A nanobody against a bacterial tetratricopeptide repeat-containing protein

The starting design is a 123-residue nanobody that sits across the helices of a bacterial tetratricopeptide repeat-containing protein. Every structure and binding outcome here is a computed prediction, not a measurement.

Target: MEKRLAMLENLTSSGKADAFAWYALALEYKSKGRIDDALQTFSTLRDKDPGYIPMYLMAGSMLVEAGREDEARTWLHDGIERASAAGNAHARDEMTALLESIA

Starting design: EVQLVESGGGVVQPGGSLRLSCAASGFQGGIGIVYWYRQAAGIERELIASIHDDDWPQYVDSVKGRFTISRDNSENTMYLQMNSLRAEDTGLYYCTAVHQYVIGLYNVLVDYWGQGTLVTVSS

Numbering runs sequentially along each chain, without an antibody scheme. The binder's CDR1 meets target R4 and F20, while CDR2 lies along the target from M7 to D18. CDR3 reaches from target R4 across F20, Y23 and M58 to E94. The binder's framework contributes L47, resting on target K3, R4 and M7.

What does the first trial, D55L/G104R/L109F, do to predicted affinity? It reduces it sharply, leaving no reliable pose. In the start, our baseline, binder D55 forms a salt bridge with target K16, G104 grazes target H90 and E94, and L109 nestles among target F20, Y23, A24 and L27. Lost charge or added bulk could be responsible.

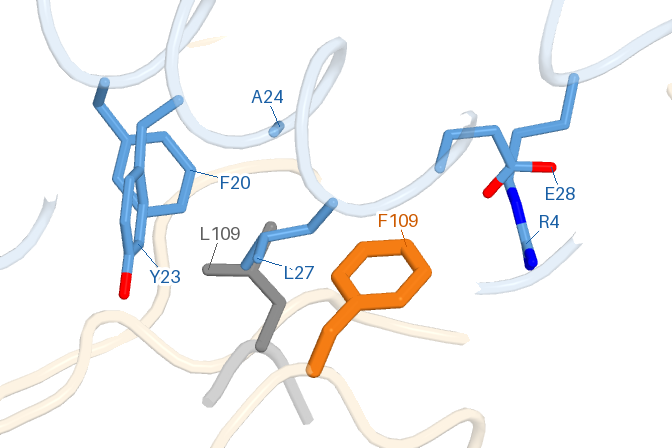
L109F beside target F20, Y23, A24 and L27, with the old side chain gray, the new one orange and target residues blue. In every panel, a dashed line is a polar contact in that particular model; the text follows the consensus of the predictions, so the two can differ.

What is the expected outcome of I33L/Q58W/L105R? Probably much diminished binding, with no trustworthy placement. Beforehand, binder I33 rests on target F20, Q58 hydrogen bonds to target N10 and the M7 backbone, and L105 leans on target E94. Tryptophan may be unable to reproduce glutamine's two bonds, though any of these replacements could matter.

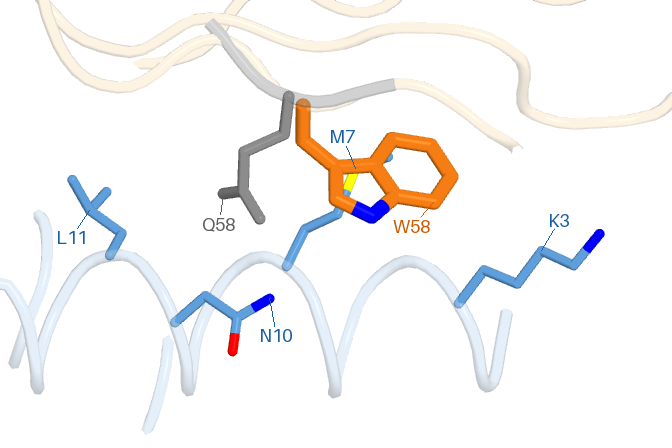
Q58W laid onto the earlier pose, near target M7, N10 and L11.

Is Q58M/Y106S likely to help or hurt the interaction? It is predicted to hurt badly, and no dependable pose emerges. Methionine lacks the amide that binder Q58 offers target M7 and N10. Serine lacks the reach of binder Y106, which covers target L57 and M58 and hydrogen bonds to S61. Either loss might suffice.

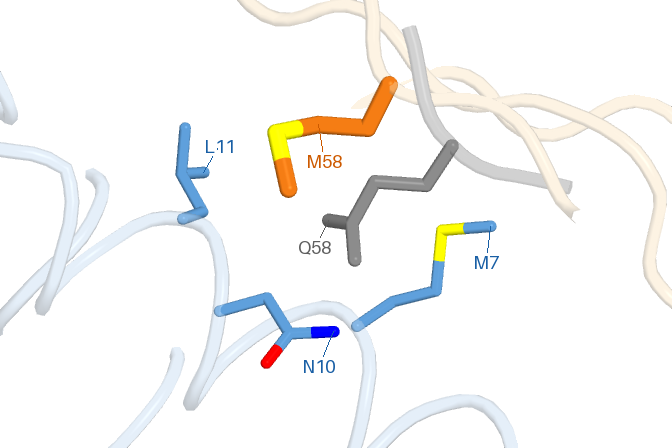
Q58M near target M7, N10 and L11.

Is the W56F variant a stronger or weaker binder than the baseline? Stronger, by prediction, so it becomes the baseline. In CDR2, tryptophan touches target L11 and S14, whereas phenylalanine keeps both and adds N10 and K16. The smaller ring seems to fit more snugly where this target helix ends.

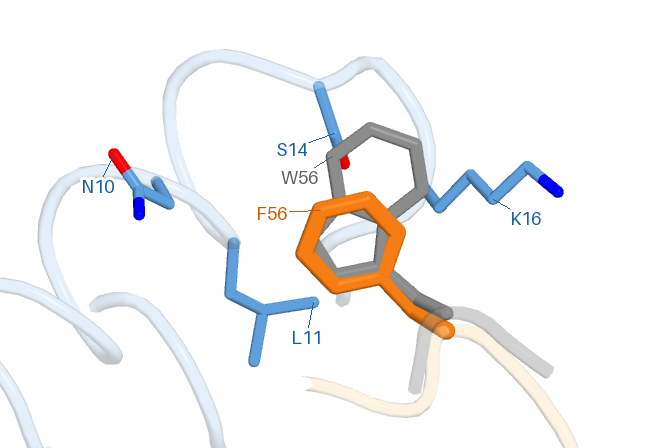
W56F among target N10, L11, S14 and K16.

Is S50W/H52Y/Q100L cause for worry or for hope? Worry: predicted binding worsens greatly, and the pose is uncertain. In the baseline, binder S50 skims target M7, H52 touches target L11 and hydrogen bonds to D18, and Q100 hydrogen bonds to target Y52. Larger rings may crowd CDR2, and leucine's side chain cannot hydrogen bond.

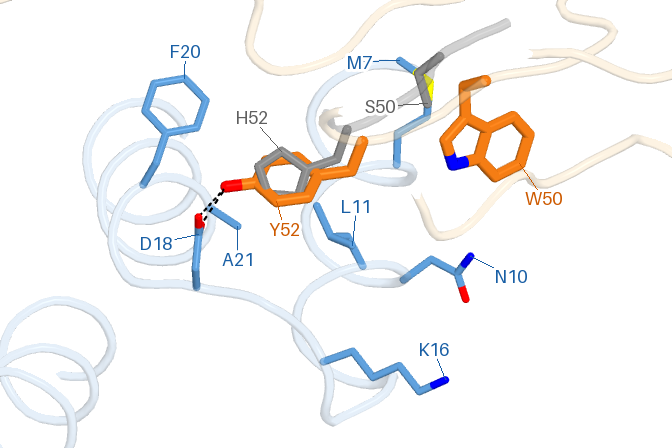
H52Y and S50W near target M7, L11 and D18.

What does S50I alone do to modelled affinity? It lowers it steeply, with no credible complex. Binder S50 only brushes target M7, so lost contacts explain little. This CDR2 position may simply have no room for a branched, nonpolar side chain.

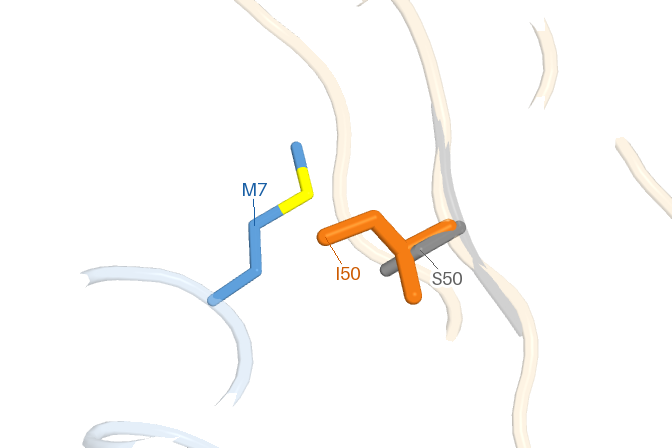
S50I laid onto the earlier pose, beside target M7.

What should we expect from H99V/L105S? Probably improved binding, and both CDR3 replacements join the baseline. Binder position 99 has no lasting target contact before or after. At 105, leucine touches target H90 and E94, while serine keeps only E94. A small polar group may suit that charged neighbor, but the contacts leave the gain unexplained.

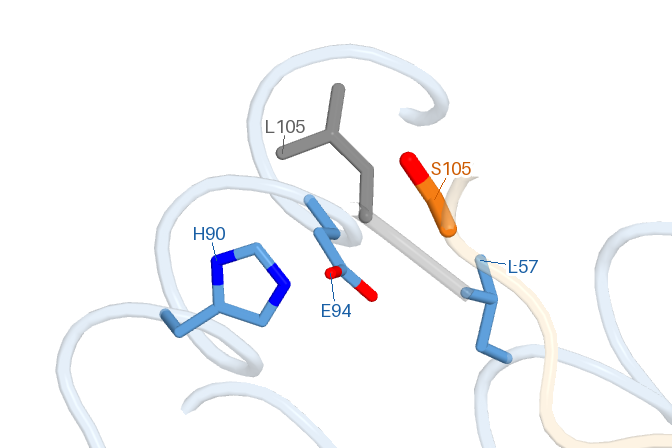
L105S near target L57, H90 and E94.

Would F56Q/Y106L help or hurt? It likely hurts predicted binding. Binder Q56 trades the ring's broad packing for a hydrogen bond to target S14. Binder L106 still touches target L57 and M58 but loses S61. Although binder H52 gains target F20, that apparently cannot offset the combined change.

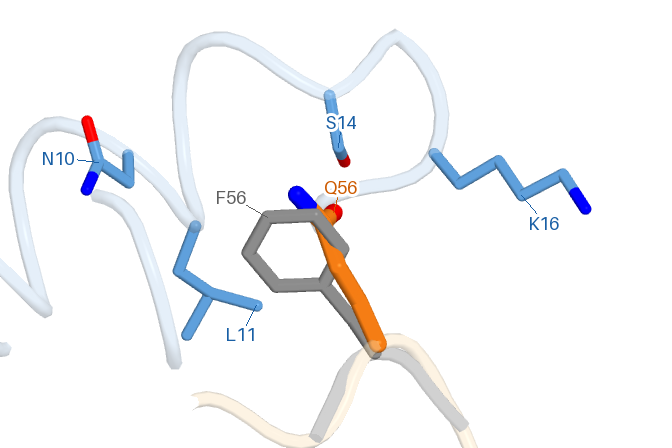
F56Q among target N10, L11, S14 and K16.

Is the I33T variant stronger or weaker than the baseline? Far weaker in the prediction, which settles on no clear pose. Binder I33, in CDR1, lies against target F20. Threonine is shorter and more polar, and presumably makes a poor partner for that ring.

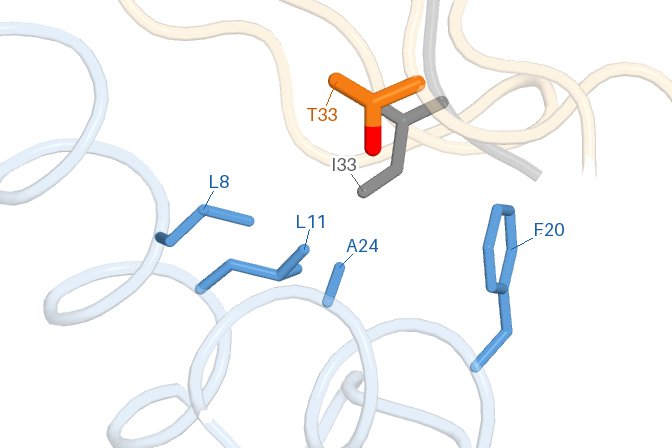
I33T near target L8, L11, F20 and A24.

Should V98W/S105N worry or encourage us? It should worry us, since binding is predicted to worsen. Binder V98 grazes target R4 and F20, whereas tryptophan presses on R4, A24 and E28. Binder position 105 shifts from target E94 to H90, and binder Y106 loses target M58 and S61. New contacts may come at the price of displacing CDR3.

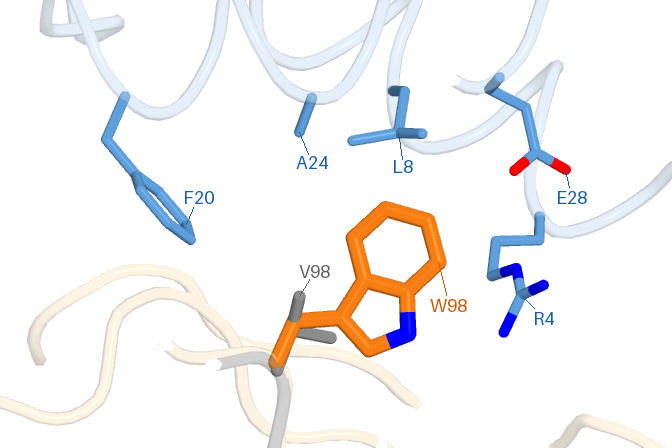
V98W near target R4, F20, A24 and E28.

What does F56T/Y106F do to computed affinity? It cuts it severely. Binder T56 holds none of phenylalanine's contacts, although H52 picks up target F20. Binder F106 still covers target L57, M58 and S61, but has no hydroxyl to bond with S61. Lost packing at 56 is a plausible cause, though this trial cannot separate the two.

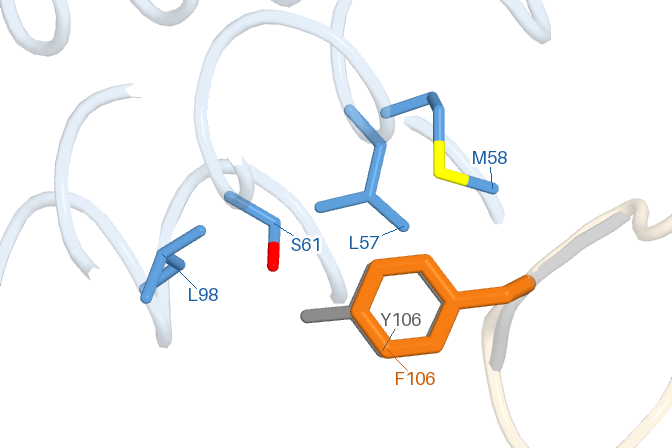
Y106F beside target L57, M58 and S61.

What is the expected result of V98L/N107V/V108G? Probably better binding, and all three enter the baseline. Binder L98 settles on target F20, which valine only grazed. Binder V107 keeps asparagine's contact with target P54 and its bond to target Y23, which uses the binder's backbone. Binder G108 gives up a faint touch on target M58, and Y106 loses target L57 and S61. Better coverage of F20 or a freer loop may outweigh those losses.

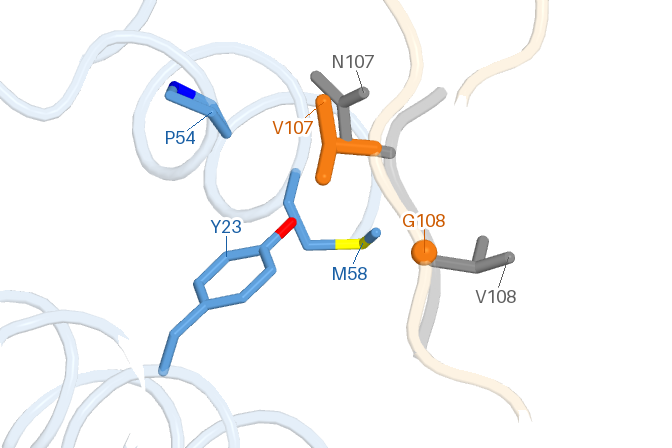
N107V and V108G near target Y23, P54 and M58.

Is I103F likely to help or hurt? Neither: predicted binding stays about the same, and the baseline stands. Neither side chain at this CDR3 position holds on to the target. Binder S105 gains a hydrogen bond to target E94, and Y106 regains target L57 and S61, without evident benefit.

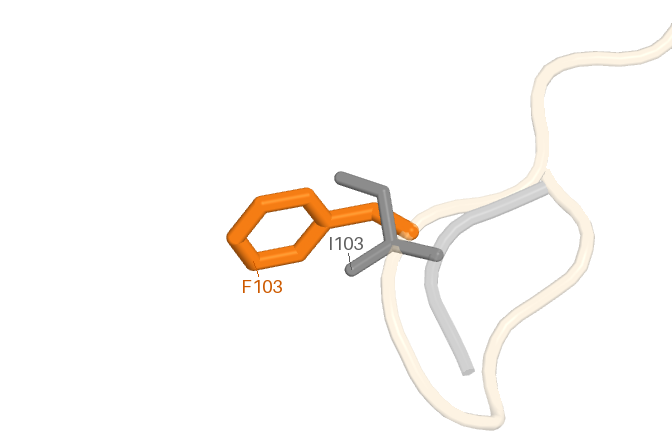
I103F, with no target residue close enough to draw.

Does Y35E/S105K make a stronger or weaker binder? A much weaker one, as modelled. Binder position 35 swaps packing on target R4 for a salt bridge. Lysine loses binder S105's hydrogen bonds to the target backbone at H90 and A91, and its packing on A91 and E94. Among other shifts, binder L98 leaves target F20 for R4, and Y106 leaves target M58. Pairing charges apparently cannot make up for this.

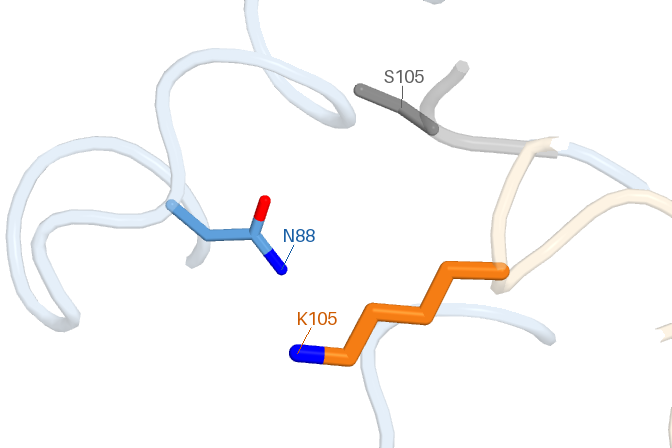
S105K near target N88, with the old binder laid onto the new pose.

Should we be uneasy or hopeful about H52G/L109E/D111F? Uneasy: predicted binding falls drastically, with no convincing pose. Glycine removes binder H52's bond to target D18, and phenylalanine removes binder D111's salt bridge with target R4. Glutamate brings charge to where binder L109 meets target F20, Y23, A24 and L27. Each could plausibly be costly.

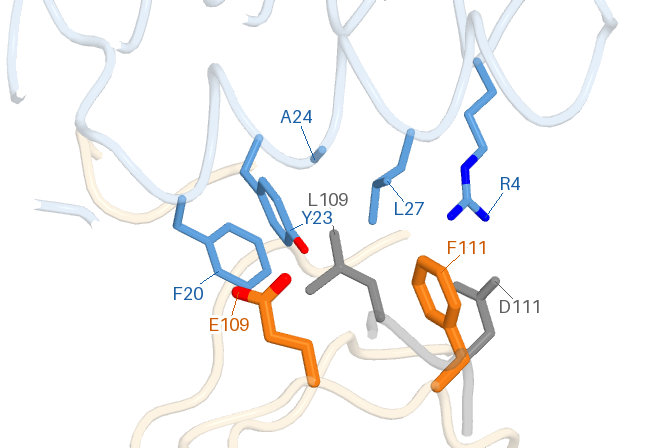
L109E and D111F laid onto the earlier pose, near target R4, F20, Y23 and L27.

What does D55G/F56T/Q100M do to predicted affinity? It reduces it. Binder G55 loses the salt bridge with target K16, T56 retains only target L11, and M100 touches target F20 as glutamine did. The thinner CDR2 contact probably outweighs gains elsewhere, including a salt bridge from binder E46 to target K3.

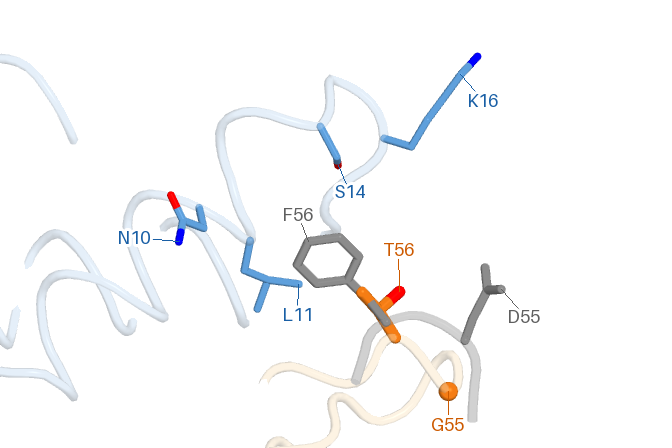
F56T and D55G near target N10, L11, S14 and K16.

What outcome do we expect from G32I? Probably greatly diminished binding. In CDR1, glycine scarcely reaches target F20, while isoleucine lies against it. Yet binder I33, L98 and L109 all lose that ring. Despite added contacts with target E94 and Y23, the newcomer seems to displace better partners.

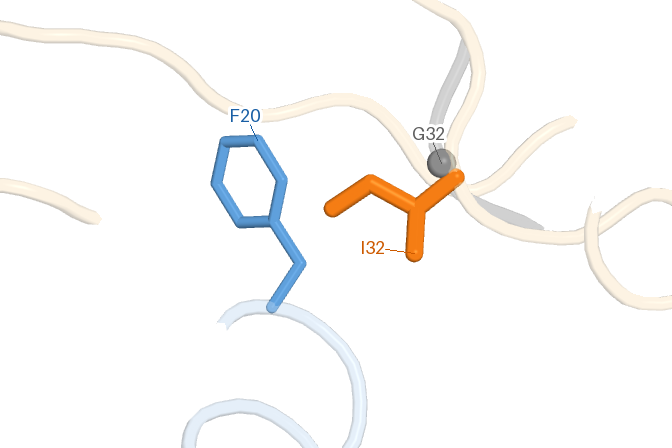
G32I beside target F20.

The best design carries W56F/V98L/H99V/L105S/N107V/V108G. It is predicted to bind far better than the start, with a confidently modelled interface.

Final design: EVQLVESGGGVVQPGGSLRLSCAASGFQGGIGIVYWYRQAAGIERELIASIHDDDFPQYVDSVKGRFTISRDNSENTMYLQMNSLRAEDTGLYYCTALVQYVIGSYVGLVDYWGQGTLVTVSS

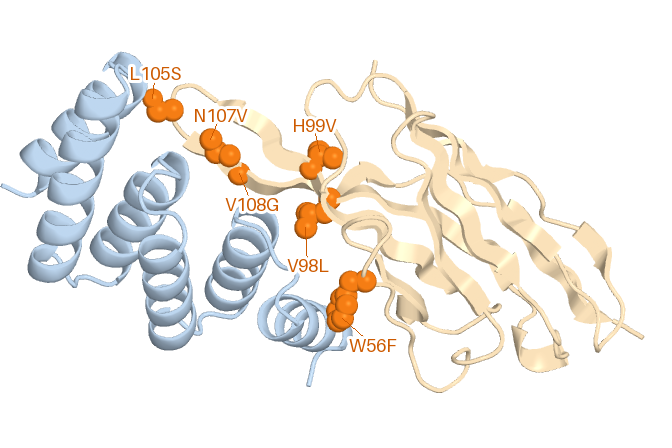
The final complex, target pale blue and binder pale orange, with side chains that differ from the start as orange spheres.

So what does this target want? The predictions favor aliphatic binder residues I33, L98 and L109 around target F20, and phenylalanine at binder 56 against target N10, L11, S14 and K16. They favor keeping the binder's polar partners: D55 for target K16, D111 for target R4, H52 for target D18 and Q58 for target M7 and N10. Serine at binder 105 and tyrosines at 35 and 106 also appear preferred, though among all these positions only 33 and 56 are tested alone.

The predictions disfavor bulk at binder 32 and 50, polarity at 33 and, less certainly, long positive side chains at 105 or loss of the ring at 56. They also disfavor a new contact that pushes the binder's existing side chains off target F20.